The target is the ribonuclease P protein component: MRRFSFTKADRILKRSDFLRLSKTGKSIHNRYFMISYCPGCYDSNRLGVTVSKRVGNAVTRNRIKRYVREHFRLNKHDLAGNWDINVIARRDAADIDSKETNKWLHNLYRRIETP

The starting nanobody, numbered sequentially along its chain, is: DVQLVESGGGLVQAGGSLRLSCAASGFTVSTSTLYWGRQAPGKGREWVSGIYGSGGTTAYASSVKGRFTISRDNAKNTLYLQMNNLKPEDTALYYCAKRDDGDKGVVLISLAPYWGQGTQVTVSS

The predicted pose of the binder on its target:
Amino acid sequence: MRRFSFTKADRILKRSDFLRLSKTGKSIHNRYFMISYCPGCYDSNRLGVTVSKRVGNAVTRNRIKRYVREHFRLNKHDLAGNWDINVIARRDAADIDSKETNKWLHNLYRRIETP
Amino acid sequence: DVQLVESGGGLVQAGGSLRLSCAASGFTVSTSTLYWGRQAPGKGREWVSGIYGSGGTTAYASSVKGRFTISRDNAKNTLYLQMNNLKPEDTALYYCAKRDDGDKGVVLISLAPYWGQGTQVTVSS
Repeated sequence: MRRFSFTKADRILKRSDFLRLSKTGKSIHNRYFMISYCPGCYDSNRLGVTVSKRVGNAVTRNRIKRYVREHFRLNKHDLAGNWDINVIARRDAADIDSKETNKWLHNLYRRIETP
Repeated sequence: DVQLVESGGGLVQAGGSLRLSCAASGFTVSTSTLYWGRQAPGKGREWVSGIYGSGGTTAYASSVKGRFTISRDNAKNTLYLQMNNLKPEDTALYYCAKRDDGDKGVVLISLAPYWGQGTQVTVSS
């Protein structure tokens, strides 16, 4: 397996997993992003990405999703533990670039509470 | 002060086994959250395994699950990593790391406040 790949196994896909995060997970935020997270049911870190239409048009939303996935792809092996993490872009993220995305996701990742 | 000293690395053939030790001082291993991480040449640090708090729940990266076992010995104040069925891709500098006591999360192993100098593991094909 390539170290920095992003595959189907890295993704939260099932609605029930998103609902579990929403109901039982913890949430933290900054100006640009919120994350919901909990210890995962699998032997890997998994990412969900939520960018609503309130943040921008399809081009903007897809750009933000790409930045979030790229950050996860490069950092997933540095995470201590196996986590399900849903990243939710907030309205102020509409004009965010890759560098700021990395900064503000890192801000959240370092605040995740471990067991 | 917190100190972590790794040992037990070496050269081993693929399929072989090693047991790494992390001798700890300045804190009690049996009640701490501790990690093993590794860094291969030219690559970033990678979380390998963790043992969490007094409950001792363990977790493993998918690349090592089923082959590696983390454990600790309170009498010796030492963390261990038993590595079986070693592969060339396991070649790395292995280090142990400790998070701050209390509720401070360290989810990125590269930012752990305490870690040792490491012990080299080399797996030949």

Every structure and outcome here is computed rather than measured.

We begin with p.Asp103Phe and p.Val106Gly in the binder's CDR3, a variant that scores about level with the start and is not kept. Position 103 has no steady target contact with either side chain. Val106 only grazes target Thr114, and glycine brushes that residue, Arg110 and Ile112, so there seems little to lose or gain.

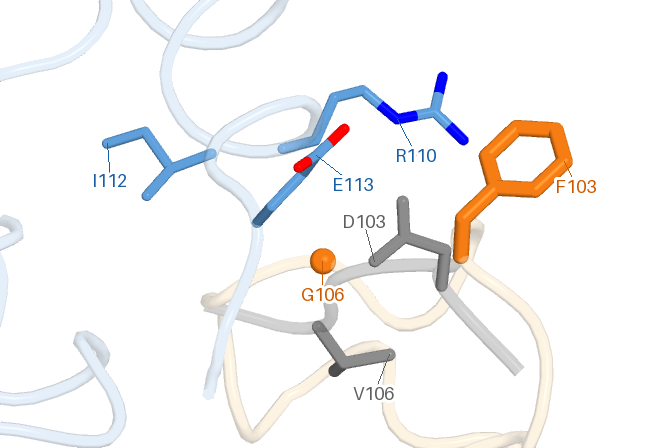
Here are p.Asp103Phe and p.Val106Gly with target Arg110, Ile112 and Glu113, old side chains in gray, new in orange and target residues in blue. The close-ups each come from a single predicted structure, whose polar contacts are dashed; the text counts only contacts that most of the models share.

Pairing p.Leu108Arg with p.Ser110His, also in CDR3, scores far below the start. Binder Leu108 rests against target Asp78, Leu79 and His106, while binder Ser110 hydrogen-bonds to that same aspartate. The variant cannot be placed reliably, so its contacts are unknown, and either substitution could be responsible.

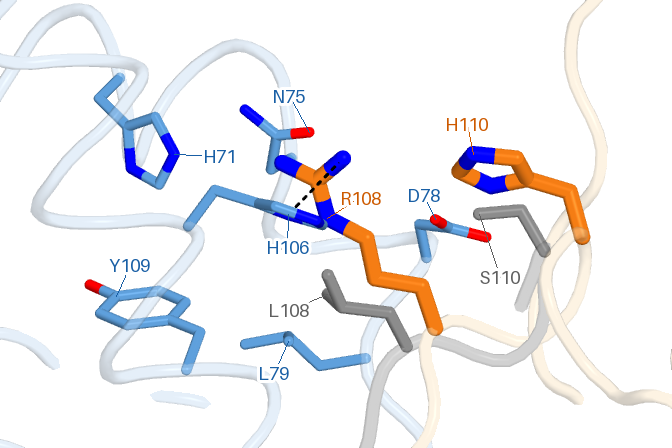
The substitutions p.Leu108Arg and p.Ser110His appear with target Asp78, Leu79 and His106.

Next door, p.Ile109Arg with p.Leu111Ser scores far below the start. Binder Ile109 holds target Asp78 through backbone hydrogen bonding and packing, whereas binder Leu111 only skims target His106 and Arg110. No dependable complex emerges for the variant. Making both nonpolar side chains polar may unsettle the loop.

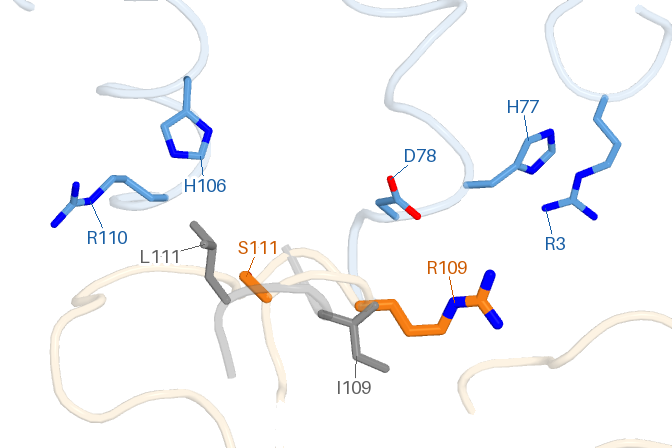
Target Asp78, His106 and Arg110 are drawn with p.Ile109Arg and p.Leu111Ser.

The CDR3 substitution p.Val107Gly scores above the start and becomes the best design so far. Valine's packing against target Leu79, Trp83 and Ile112 disappears, but glycine keeps the backbone hydrogen bond to target Ala80 and adds one to target Arg110. Binder Leu108 and Leu111 now lean on that arginine too, although binder Arg45 loses its bond to target Arg3. Removing the side chain plausibly lets the loop settle closer.

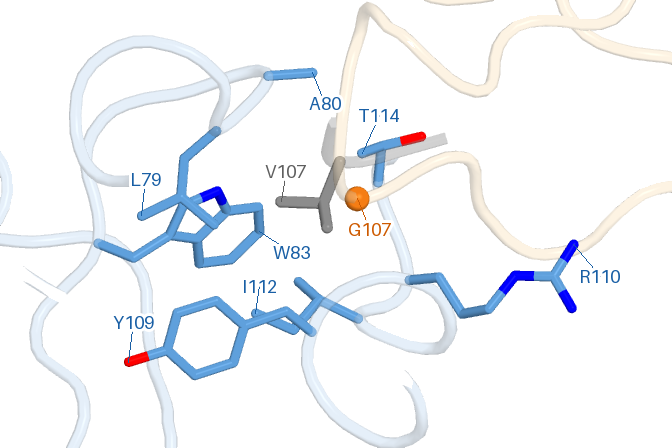
Around p.Val107Gly are target Leu79, Ala80, Trp83, Arg110 and Ile112.

With Gly107 carried forward, p.Ile109Phe scores about the same as the best design so far and is set aside. Phenylalanine preserves the backbone-to-backbone bond with target Asp78 but gives up isoleucine's other contacts there. Elsewhere, binder Tyr52 gains a hydrogen bond to target Ala80, while binder Glu46 loses its salt bridge to target Arg3. The position seems to tolerate a larger nonpolar group.

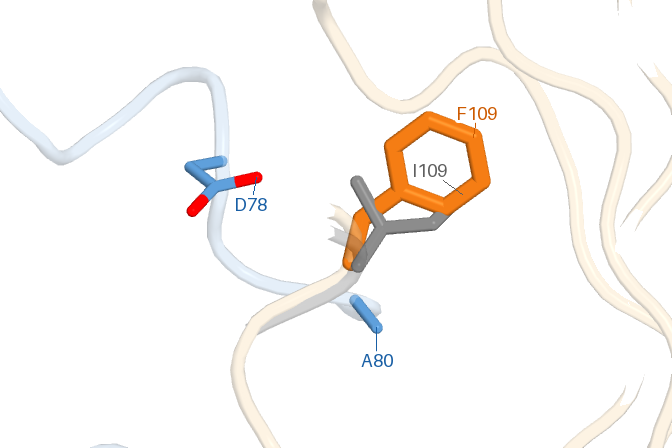
This view shows p.Ile109Phe with target Asp78 and Ala80.

At the same position, p.Ile109His scores far below the best design so far. Isoleucine's hold on target Asp78 gives way to a complex too uncertain to interpret. Since phenylalanine is tolerated, histidine's polarity is a likelier cause than its ring.

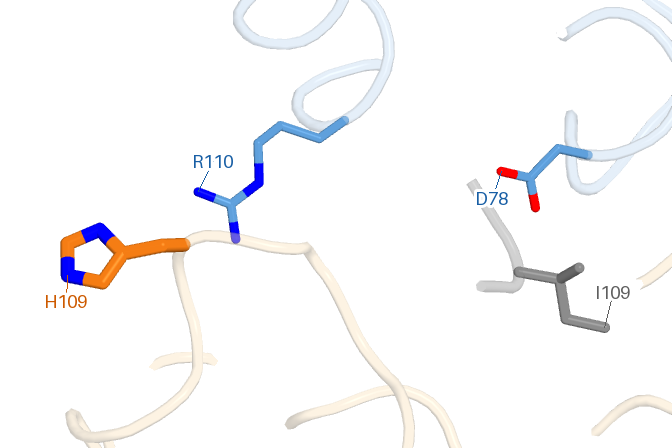
The p.Ile109His variant is laid onto the earlier design's pose beside target Asp78 and Arg110.

A variant combining p.Arg99Leu and p.Leu108Arg in CDR3 scores far below the best design so far. Binder Arg99 hydrogen-bonds to target Thr114 and Pro115, which leucine's side chain cannot do. At binder position 108, arginine reaches target Asn75 and Asp78, abandoning leucine's contacts with target Leu79, His106, Tyr109 and Arg110. Either loss could matter.

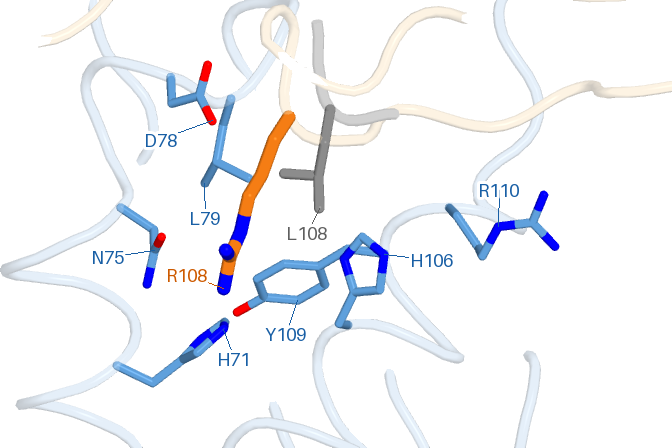
We see p.Leu108Arg among target Asn75, Asp78, Leu79, His106 and Tyr109.

On its own, p.Ser110Met scores far below the best design so far. The binder backbone still bonds to target Asp78, but serine's side-chain hydrogen bond is exchanged for packing against target Asp78 and His106. Binder Arg99 also lets go of target Thr114. A small hydroxyl-bearing residue probably suits this spot beside a carboxylate better than a long nonpolar one.

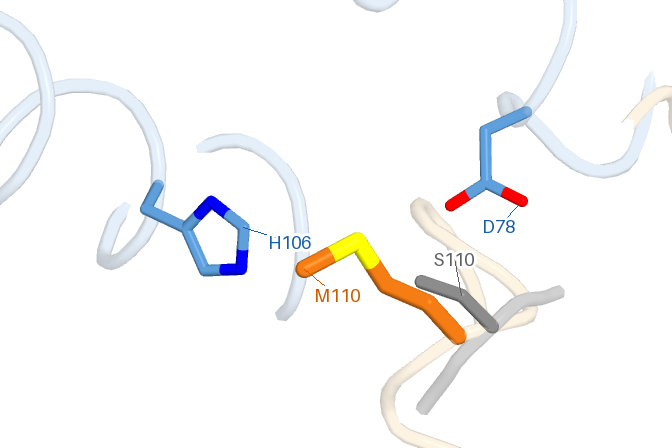
Target Asp78 and His106 accompany p.Ser110Met.

Over in CDR2, p.Tyr52Thr scores roughly level with the best design so far and is not adopted. Threonine touches target Pro115 as tyrosine does, suggesting that the aromatic ring is dispensable.

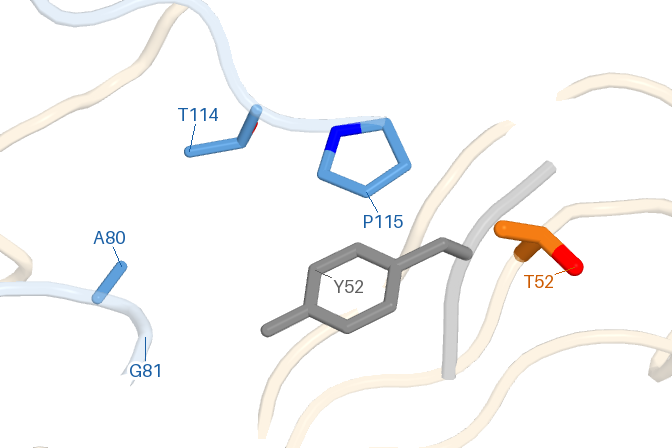
The substitution p.Tyr52Thr is shown with target Ala80, Thr114 and Pro115.

Back in CDR3, p.Ser110Thr scores far below the best design so far. Threonine retains serine's hydrogen bonding to target Asp78 and adds packing, so the local contacts do not readily explain the drop. Binder Leu108 does lose contact with target Arg110, hinting that the extra methyl shifts the loop. A hydroxyl alone is apparently not enough.

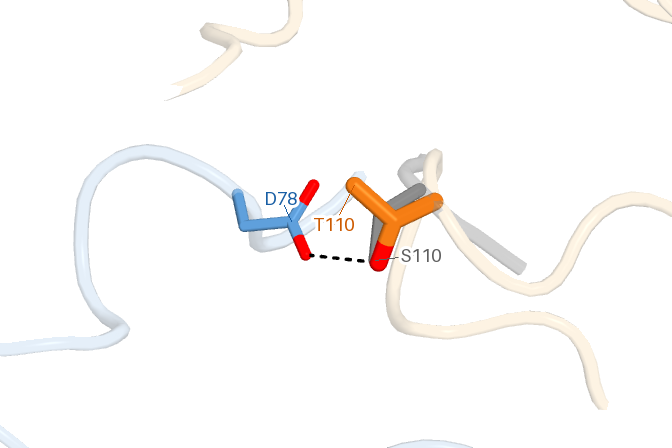
Here p.Ser110Thr sits beside target Asp78.

With p.Ile109Lys, the variant scores far below the best design so far. There is no trustworthy structure to compare with isoleucine's contacts on target Asp78. Lysine might seem a natural partner for aspartate, yet the results with phenylalanine, histidine and lysine together suggest a preference for nonpolar side chains.

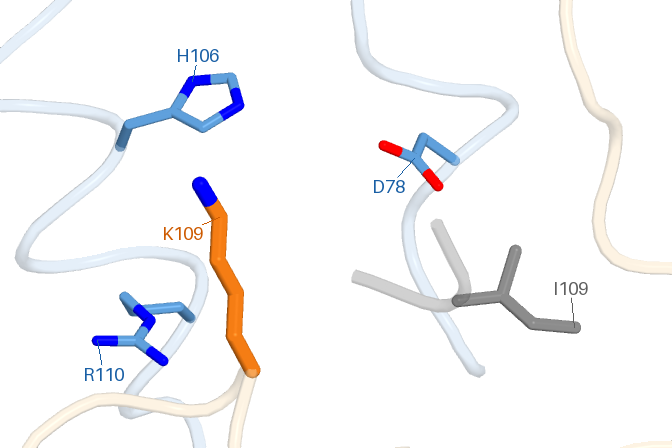
Superimposed on the earlier design's pose, p.Ile109Lys appears with target Asp78, His106 and Arg110.

Combining p.Tyr35Gln in CDR1 with p.Leu108Ile scores far below the best design so far. Binder Tyr35 lies against target Ala80 and hydrogen-bonds to target Thr114, whereas glutamine scarcely reaches the alanine. Isoleucine keeps most of leucine's partners but loses target Leu79. Shorter reach and altered branching may both contribute.

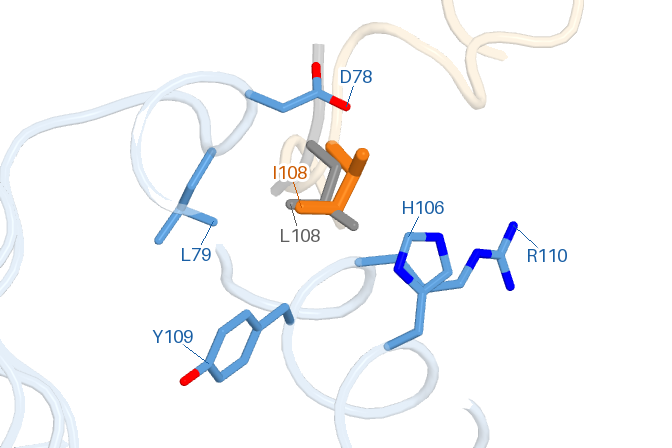
Target Asp78, Leu79, His106, Tyr109 and Arg110 surround p.Leu108Ile.

The CDR3 pair p.Gly102Ser and p.Gly107Val scores below the best design so far. Binder position 102 makes no lasting target contact either way. The restored valine regains its packing but loses the backbone bond to target Arg110, and binder Leu108 and Leu111 come off that arginine. This supports the earlier reading of Gly107, though the serine could also play a part.

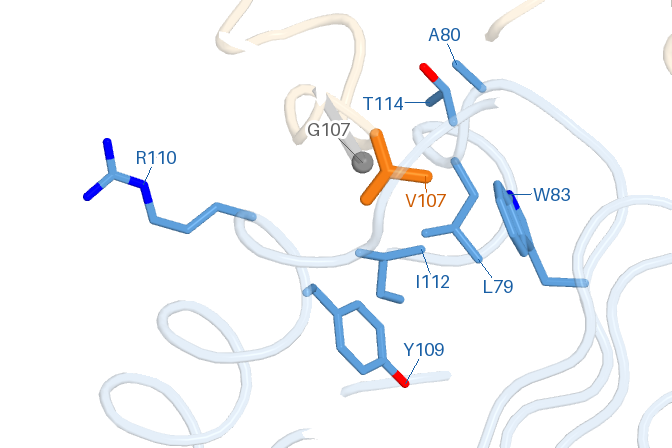
This close-up places p.Gly107Val among target Leu79, Trp83, Arg110 and Ile112.

Together, p.Leu108Ile and p.Leu111Trp score far below the best design so far. Binder Ile108 picks up target Asn75 while losing target His106 and Arg110. Binder Trp111 keeps the histidine contact but also loses the arginine. Both replacements are hydrophobic, so shape probably matters here, although we cannot separate their effects.

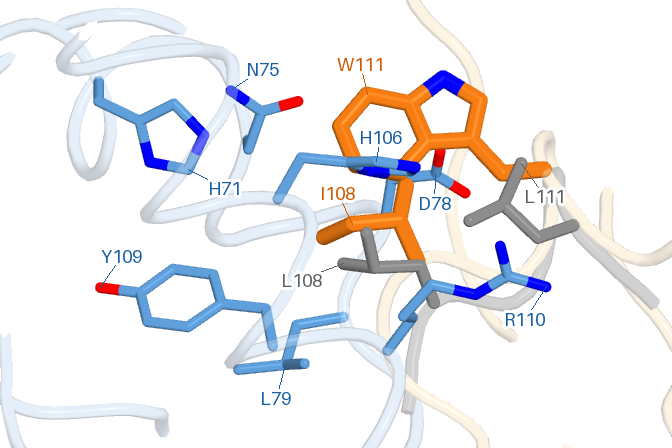
Both p.Leu108Ile and p.Leu111Trp are drawn with target Asn75, His106 and Arg110.

In CDR2, p.Tyr52Ile scores below the best design so far. Packing moves from target Pro115 to Thr114, and binder Arg99 loses its bond to that threonine's backbone. Branching alone is an unlikely cause, since p.Tyr52Thr is tolerated. Isoleucine's bulkier branch may disturb the target's chain end.

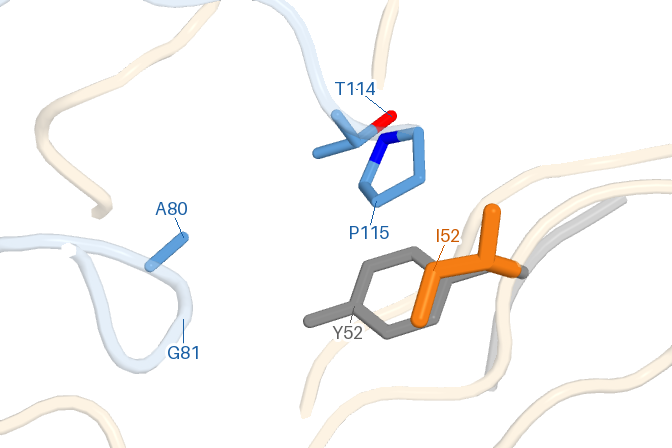
We see p.Tyr52Ile with target Thr114 and Pro115.

The variant carrying p.Arg99Lys and p.Ala112Leu in CDR3 scores above the best design so far, and both substitutions are kept. Lysine only brushes target Thr114 and Pro115, where arginine hydrogen-bonds, and binder position 112 has no steady target contact before or after. New hydrogen bonds link binder Thr33 to the backbone of target Pro115, and binder Gly107 to that of target Ile112. The benefit may therefore be indirect, and neither substitution can take sole credit.

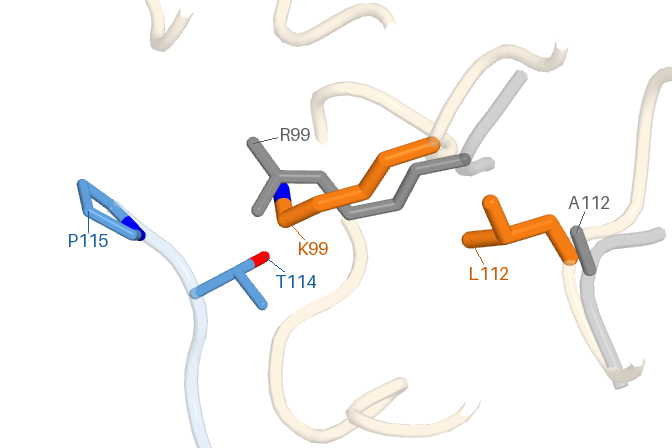
Target Thr114 and Pro115 are shown with p.Arg99Lys and p.Ala112Leu.

On that background, p.Tyr52Gly with p.Val106Gly scores above the best design so far and replaces it. Binder Gly52 largely releases target Pro115, binder Gly106 keeps valine's backbone bond to target Arg110, and binder Gly105 gains a backbone bond to target Thr114. Less bulk may let CDR3 lie along the target's tail, but the substitutions' separate contributions are unknown.

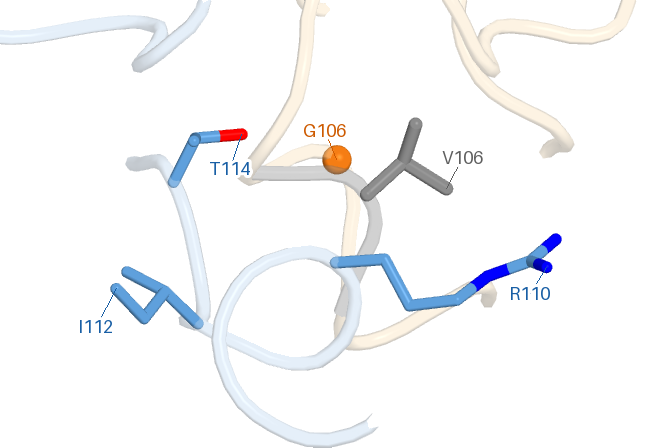
Here p.Val106Gly appears with target Arg110, Ile112 and Thr114.

That variant is the best overall, carrying p.Tyr52Gly, p.Arg99Lys, p.Val106Gly, p.Val107Gly and p.Ala112Leu. It scores far above the start and has a confidently predicted interface. Its sequence is: DVQLVESGGGLVQAGGSLRLSCAASGFTVSTSTLYWGRQAPGKGREWVSGIGGSGGTTAYASSVKGRFTISRDNAKNTLYLQMNNLKPEDTALYYCAKKDDGDKGGGLISLLPYWGQGTQVTVSS

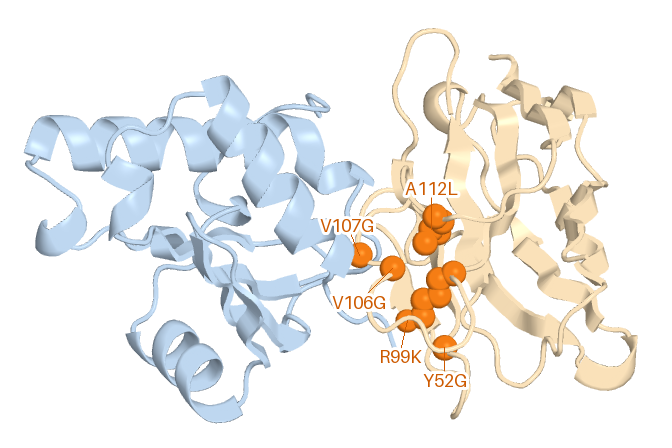
The whole complex shows the target in pale blue and the binder in pale orange, with side chains that differ from the start as orange spheres.

So what does this target want? The predictions favor a CDR3 that binds through its backbone, with glycines at binder positions 105 to 107 hydrogen-bonding to target Ala80, Arg110, Ile112 and Thr114. The evidence is clearest for Gly107. Around target Asp78, they favor binder Leu108 for broad packing, a nonpolar residue at 109, and the small hydroxyl side chain of Ser110. Binder Leu111 rests on target Arg110, though both leucines are only ever changed alongside another residue.

The favored design also has binder Thr33, Tyr35 and Lys99 hydrogen-bonding to the target's tail, while position 52 needs no ring. Its framework contacts remain untested by substitution: binder Glu46 and Lys65 form salt bridges with target Arg3 and Asp43, respectively, and binder Trp47 covers target Leu79 through Asn82.

The predictions disfavor histidine or lysine at binder position 109, enlarging Ser110, valine at 107, isoleucine at 52 and, less certainly, replacing Leu108 or Tyr35. They favor preserving the fit around target Asp78 while giving the neighboring binder backbone room to approach.